How do we get a protein to grip a surface that is both oily and acidic? Hydrophobic side chains favor burial, while carboxylates give up their water reluctantly unless they are offered a charge or a hydrogen bond in return. Our target, a CdiI immunity protein domain-containing protein from Caulobacter, sets the two side by side on a mostly helical face.

Here is the target: MIQSGPLLSRLLRFFDDYDHGRCDEQIRRDYAELSARVEIATANMETAESEEEASQHWERAANDILRFLQRLDAPTVH

And here is our starting binder, a nanobody: QVQLVESGGGLVQAGGSLRLSCAASGRTLLIYAMGWYRQAPGKQRELVAAINIFGRTAYGDFVKGRFTISRGNAKNTVYLQMNSLSVEDTAVYYCAAMRLTLIGEKLRREENYRYWGQGTQVTVSS

The predicted pose of the binder on its target:
Amino acid sequence: MIQSGPLLSRLLRFFDDYDHGRCDEQIRRDYAELSARVEIATANMETAESEEEASQHWERAANDILRFLQRLDAPTVH
Amino acid sequence: QVQLVESGGGLVQAGGSLRLSCAASGRTLLIYAMGWYRQAPGKQRELVAAINIFGRTAYGDFVKGRFTISRGNAKNTVYLQMNSLSVEDTAVYYCAAMRLTLIGEKLRREENYRYWGQGTQVTVSS
Repeated sequence: MIQSGPLLSRLLRFFDDYDHGRCDEQIRRDYAELSARVEIATANMETAESEEEASQHWERAANDILRFLQRLDAPTVH
Repeated sequence: QVQLVESGGGLVQAGGSLRLSCAASGRTLLIYAMGWYRQAPGKQRELVAAINIFGRTAYGDFVKGRFTISRGNAKNTVYLQMNSLSVEDTAVYYCAAMRLTLIGEKLRREENYRYWGQGTQVTVSS
């Protein structure tokens, strides 16, 4: 789960950068898209018919967050 | 359905400390951001502190480092440590919960909080 130590620490560092204006426009757009998908996933978790279905929605959101963090650390070409 | 129960309120002398607790029950608590709002007589309800499951926080401007929100290991309890209390902190303190957001501004908006406790009175005497 993304709540494990290294990934959580990286996410928290990103939140600090974001809140203090230390991220570029493309990262801001990618974050807005991620945030919308996370909100949809959490809404789906609330209406899920079982705990297993709810977990599947959360796992998808967690994977989206992981991919976003990986993109943050990828080298910029140009 | 999420149910929220506050505890820890009471009477305290100015300069003192209190720790509020909020126990949540209900399905899928891991997705909820939780926070504290307060309302003094004749005033609008205002954000004190909020925290999501990742530890992202928001604080009201009046807090000025005196209060700290934290989330318990089981993720179904949040705490508000209140230090350096003054008479202006006298209010009813409400625990509240909303769906997870990654957007810090949404943590600050009262209308996003769907679930509310009954409140606990904090009274600071001079």

All the structures and binding effects we discuss are predictions rather than measurements. Numbering runs sequentially along each chain, with no antibody scheme. Each candidate is made from, and compared with, the best design so far, which we call the parent.

## Candidate 1: Y32W/K106V

If we introduce Y32W/K106V, we see far looser predicted binding. In the parent, Y32 hydrogen-bonds to target E46, and K106 forms a salt bridge with target E39. The candidate cannot be placed reliably on the target. Disturbing both acid partners may be the reason, but we cannot divide the blame.

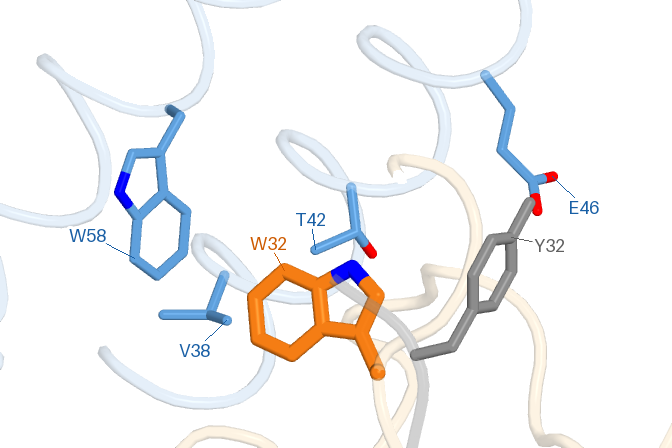
Y32W laid onto the parent's pose, with the old side chain gray, the new one orange, and target V38, T42, E46 and W58 blue. In every panel, a dashed line is a polar contact in that particular model; the text follows the consensus of the predictions, so the two can differ.

## Candidate 2: T28R

The binder with T28R is a far stronger predicted hit than the parent. In CDR1, threonine simply rests against target M45. Arginine hydrogen-bonds to the target backbone at M45, A48 and S50, where a helix runs into a loop, lies against A48 and A54, and pairs with E51. Its reach and multiple donors probably suit this spot. Binder R27 gives up its bond to A48, while I31 and Y115 gain contacts with target E46. We carry T28R forward.

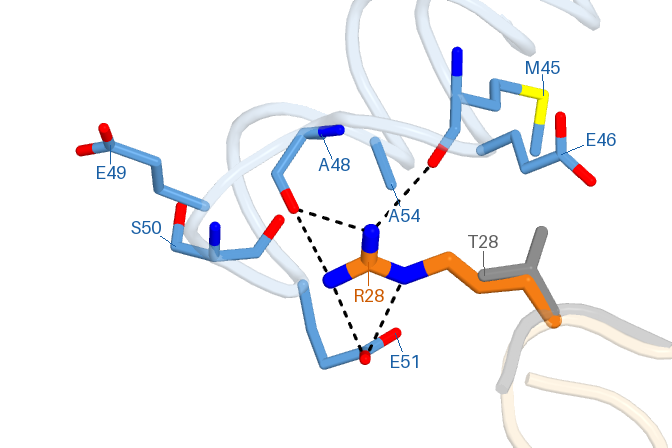
T28R beside target M45, A48, S50, E51 and A54.

## Candidate 3: I31V/L102D

Modelled binding after I31V/L102D is much worse than the parent's, and no trustworthy pose emerges. Binder I31 normally touches target T42, M45 and E46, while L102, in CDR3, nestles among target Y31, L34, S35 and V38. Burying an aspartate there is probably costly, though the shorter valine may contribute.

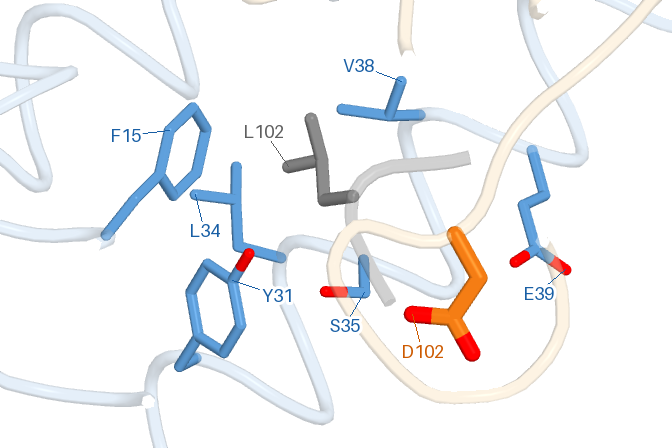
L102D laid onto the parent's pose, near target Y31, L34, S35 and V38.

## Candidate 4: R28Y/L102D

If we make R28Y/L102D, we can expect far looser binding. Again the placement is uncertain. Tyrosine cannot reproduce arginine's salt bridge or its spread of backbone bonds, but with L102D also present, we cannot tell what that alone costs.

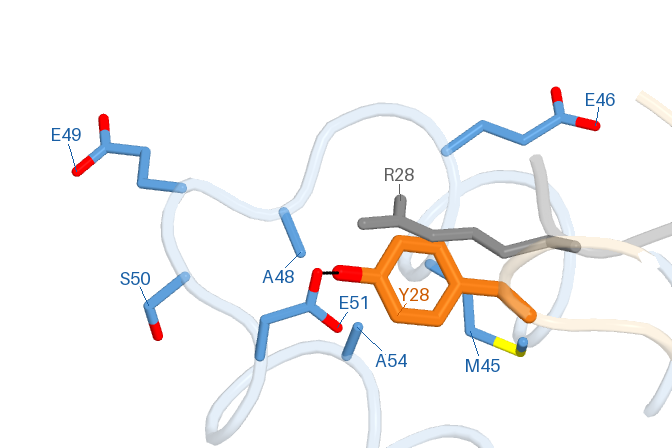
R28Y beside target M45, A48, S50 and E51.

## Candidate 5: Y32N

The binder with Y32N is predicted to be a much weaker hit, with no dependable pose. This time a single CDR1 mutation is responsible. Tyrosine both leans on target E46 and hydrogen-bonds to it. Asparagine can donate a hydrogen bond too, but presumably lacks the reach and the packing surface.

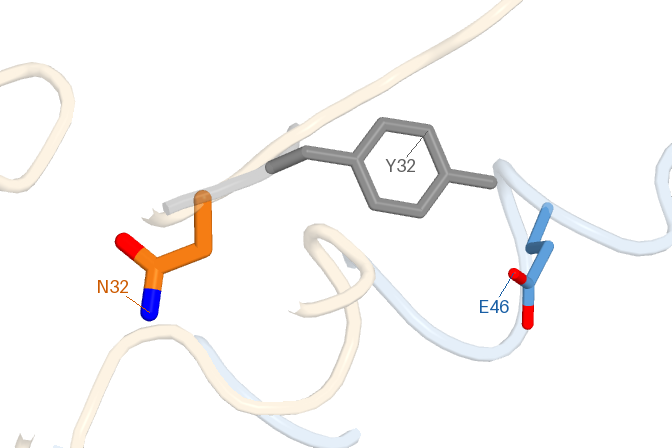
Y32N laid onto the parent's pose, next to target E46.

## Candidate 6: L30M/L102R

Computed binding after L30M/L102R is far worse than the parent's. Binder position 30 trades target W58 for M45. At 102, arginine only grazes target S35, losing leucine's packing and its backbone hydrogen bond to target Y31. Even on an acidic target, it seems, a positive charge needs the appropriate setting, although either mutation could be hurting us.

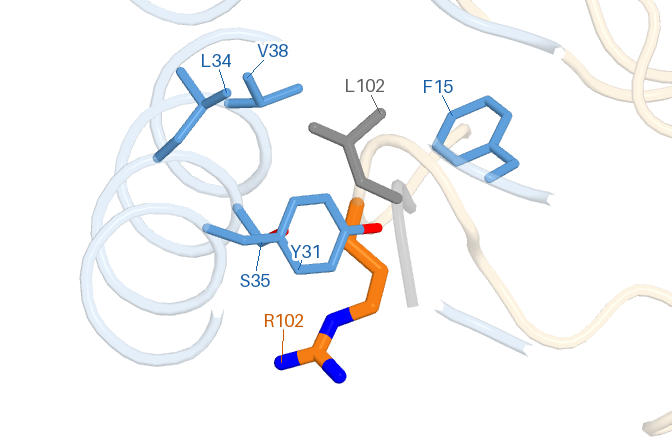
L102R with target F15, Y31, L34, S35 and V38.

## Candidate 7: G104R

If we introduce G104R, we see tighter predicted binding. This CDR3 glycine has no lasting contact with the target, whereas arginine reaches target D19 and forms a salt bridge. The likely benefit is a new charge pair with no existing contact sacrificed. G104R joins T28R in the parent.

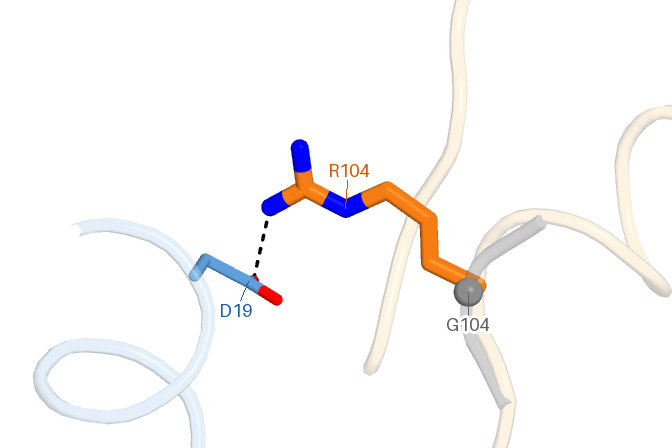
G104R and target D19.

## Candidate 8: R56M/T101K

The binder with R56M/T101K is a stronger predicted hit than the parent. In CDR2, methionine keeps arginine's contact with target F15 but drops its salt bridge to D19, an acid that binder R104 already serves. In CDR3, lysine replaces threonine's hydrogen bond to target E39 with packing and a salt bridge.

Nearby, binder F54 gains target F15 and binder I103 gains target Y18, while L102 and K106 each shed some packing. We cannot credit either mutation alone, and both go forward.

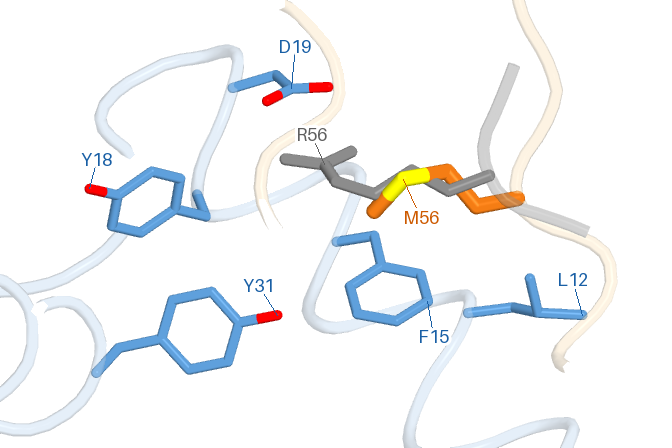
R56M among target L12, F15, Y18, D19 and Y31.

## Candidate 9: K101Y

Binding after K101Y is predicted to be worse than the parent's. Tyrosine still lies against target E39 but cannot pair with its charge, and binder K106 loses its bridge to E39 as well. Packing alone apparently serves this glutamate less well.

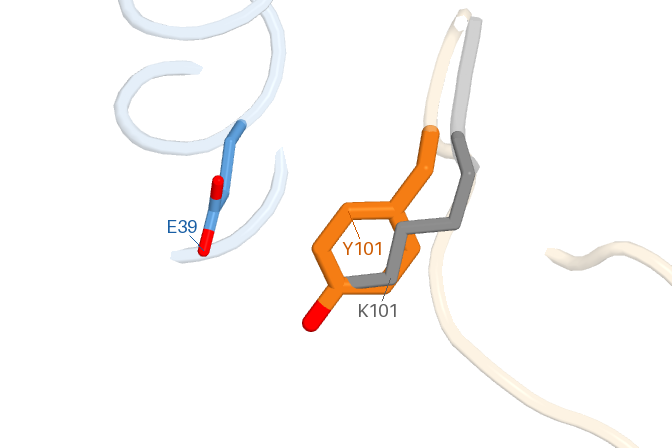
K101Y and target E39.

## Candidate 10: R27I

If we try R27I, modelled binding loosens. This CDR1 arginine only brushes target A48 and E51, and isololeucine's shorter chain makes no persistent contact. Elsewhere, binder F54 loses target W58. The local contacts hardly explain the result, though longer-range attraction to the acidic surface might.

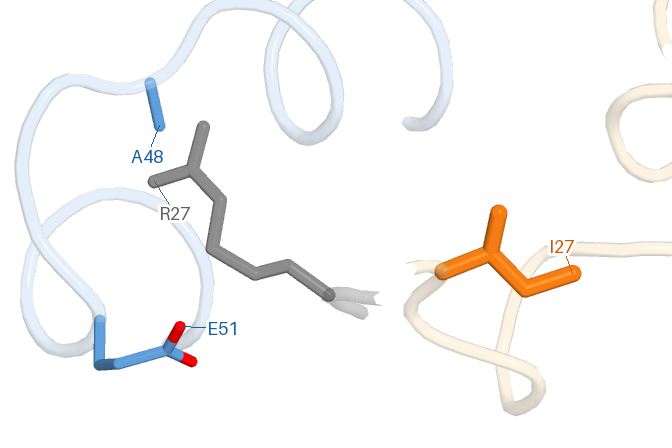
R27I near target A48 and E51.

## Candidate 11: M56F

With M56F, the binder is a far weaker predicted hit. Phenylalanine keeps target F15 and even adds L12. But look at its neighbor, binder F54, which loses target F15 and I65, while binder L100 loses target V38. The rigid ring may be crowding a cluster that flexible methionine accommodates.

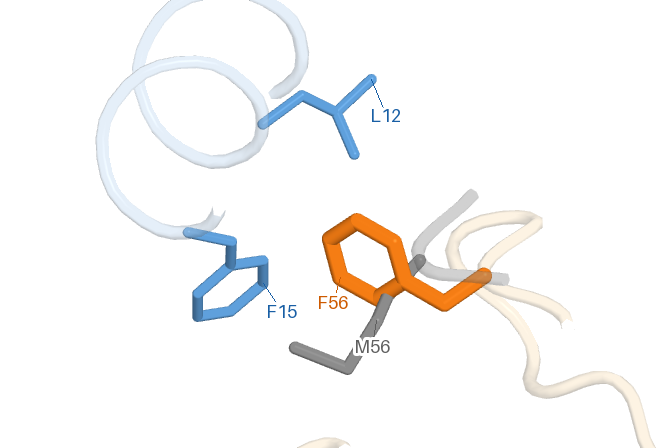
M56F beside target L12 and F15.

## Candidate 12: I31Y/K101H

Expected binding after I31Y/K101H is much worse than the parent's. The binder's new tyrosine keeps target T42 and M45 but loses E46. Histidine offers target E39 a hydrogen bond in place of a salt bridge, and binder L100 slips off target T42. Added bulk and lost charge could both matter.

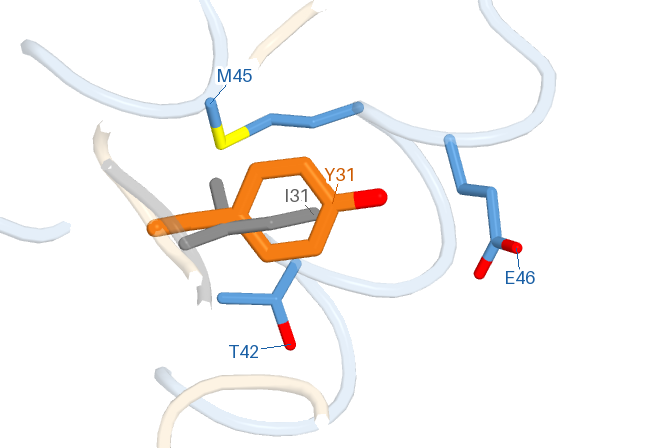
Binder I31Y with target T42, M45 and E46.

## Candidate 13: L102Y

If we introduce L102Y, predicted binding becomes far looser. Leucine's packing and backbone bond to target Y31 disappear, and tyrosine merely skims target E39. Binder I103 picks up target F15, L34 and V38, apparently without making up the loss. Perhaps the pocket cannot house a long ring with a polar tip.

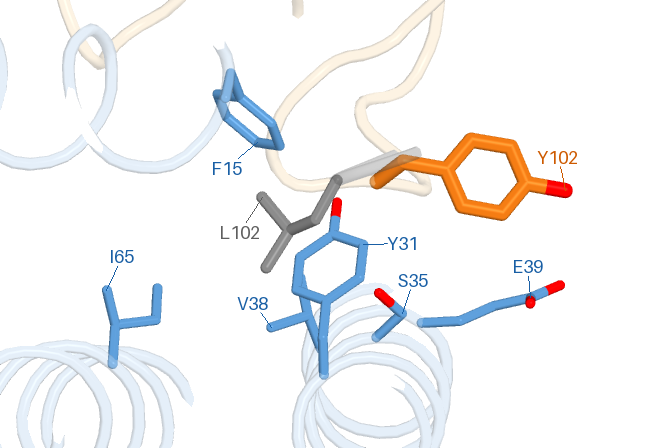
L102Y with target F15, Y31, S35, V38 and E39.

## Candidate 14: R99T/L102V

The binder with R99T/L102V is computed to be a much weaker hit, and its pose is unresolved. In the parent's CDR3, R99 stretches across target T42 and A43 to pair with E46. Threonine has neither that length nor that charge, and valine may underfill leucine's pocket. We cannot separate the two effects.

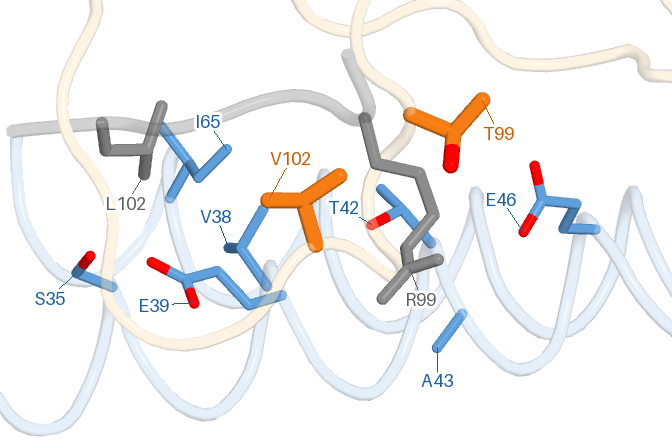
R99T/L102V laid onto the parent's pose, near target S35, V38, T42, A43 and E46.

## Candidate 15: F54I/Y115N

Modelled binding after F54I/Y115N is far worse than the parent's. Binder F54, in CDR2, sits among target I2, L8, L11, F15, W58 and I65, and isoleucine retains only F15. Meanwhile, target E46 loses both its hydrogen bond from binder Y115 and its salt bridge with R114. Either loss, hydrophobic or polar, could be expensive.

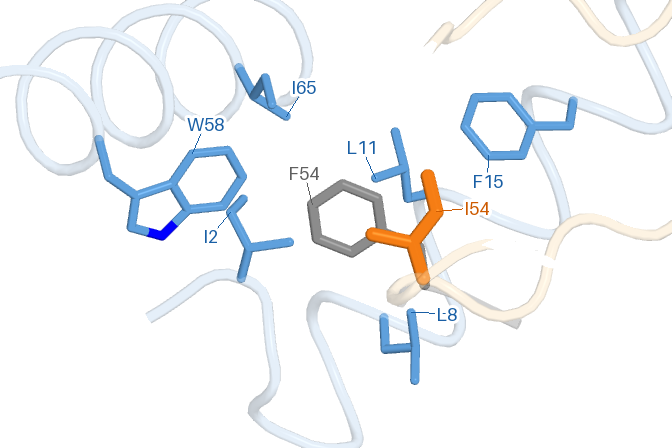
F54I among target I2, L8, L11, F15, W58 and I65.

## Candidate 16: L30W/F54R

If we make L30W/F54R, we see much looser predicted binding. Tryptophan keeps target W58 and adds A61, A62 and I65, while arginine abandons most of phenylalanine's partners, holding target F15 and pairing with D19. The whole pose moves, and binder R28 exchanges its backbone bonds to target M45 and A48 for contacts with S55 and W58. The new interactions apparently do not repay the old ones.

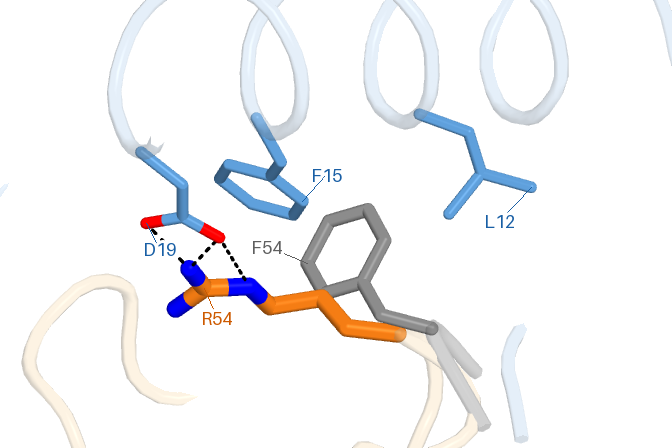
F54R near target L12, F15 and D19, with the parent laid onto the new pose.

## Candidate 17: R99Y

The binder with R99Y is a weaker predicted hit than the parent. Tyrosine still touches target E46 and hydrogen-bonds to it, but the salt bridge goes, along with the contacts to T42 and A43. As at binder position 101, a neutral ring seems an incomplete substitute for a long cation.

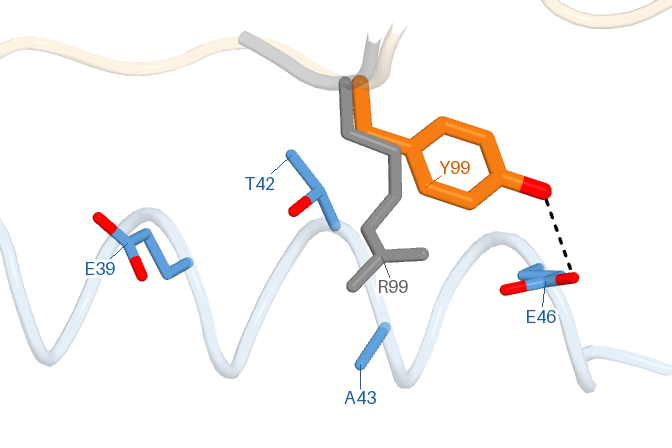
R99Y beside target E39, T42, A43 and E46.

## Candidate 18: L102F

Binding after L102F is predicted to be worse than the parent's. Phenylalanine preserves leucine's contacts, including the backbone bond, and adds target L11, F15, L34 and I65. Yet binder F54, R99 and L100 lose target F15, T42 and V38, respectively. The ring seems to fit at its neighbors' expense. The penalty is milder than tyrosine's, which suggests the hydroxyl is a further burden.

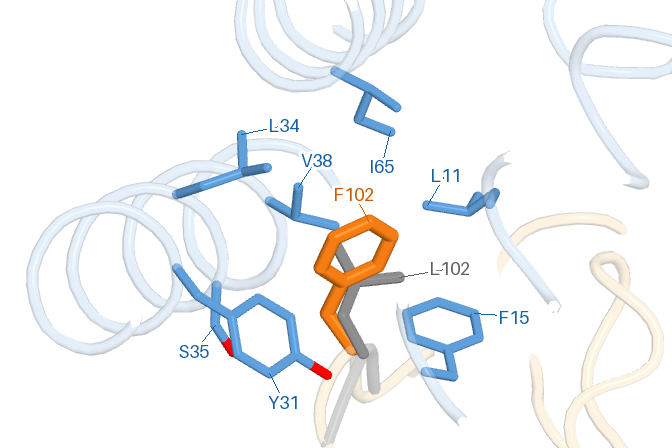
L102F among target L11, F15, Y31, L34, V38 and I65.

## What this target wants

The best design of the series is candidate 8, which carries T28R/R56M/T101K/G104R. It has a confidently modelled interface and is predicted to bind far better than the start.

Here is its sequence: QVQLVESGGGLVQAGGSLRLSCAASGRRLLIYAMGWYRQAPGKQRELVAAINIFGMTAYGDFVKGRFTISRGNAKNTVYLQMNSLSVEDTAVYYCAAMRLKLIREKLRREENYRYWGQGTQVTVSS

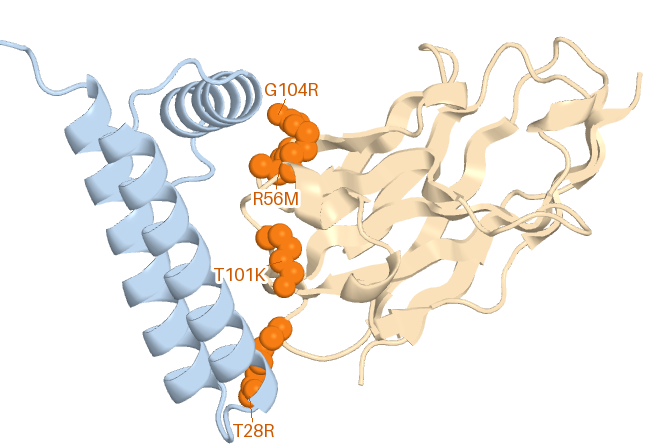
The final complex, with the target pale blue, the binder pale orange, and the side chains that differ from the start as orange spheres.

So how do we grip an oily, acidic surface? The predictions favor a closely fitted hydrophobic center. Binder F54 supplies an aromatic ring to the cluster around target F15 and W58, supported by the binder's L30, I53, L100 and a flexible M56. Binder I31 covers target T42 and M45. At position 102, leucine fares best of the residues tried, packing while its backbone bonds to target Y31.

Around that center, the predictions favor long, positive side chains that can reach an acid: binder R28 for target E51 and the adjoining backbone, R104 for target D19, and K101 with K106 for target E39. Target E46 takes salt bridges from binder R99 and R114, and hydrogen bonds from Y32 and Y115.

They advise against replacing the charge at binder positions 27, 99 or 101, shortening Y32, or putting rings at 56 or 102. Charges at 54 or 102 also look unfavorable, though we see those only in paired mutations. And whenever a larger side chain gains contacts, we should ask what its neighbors lose.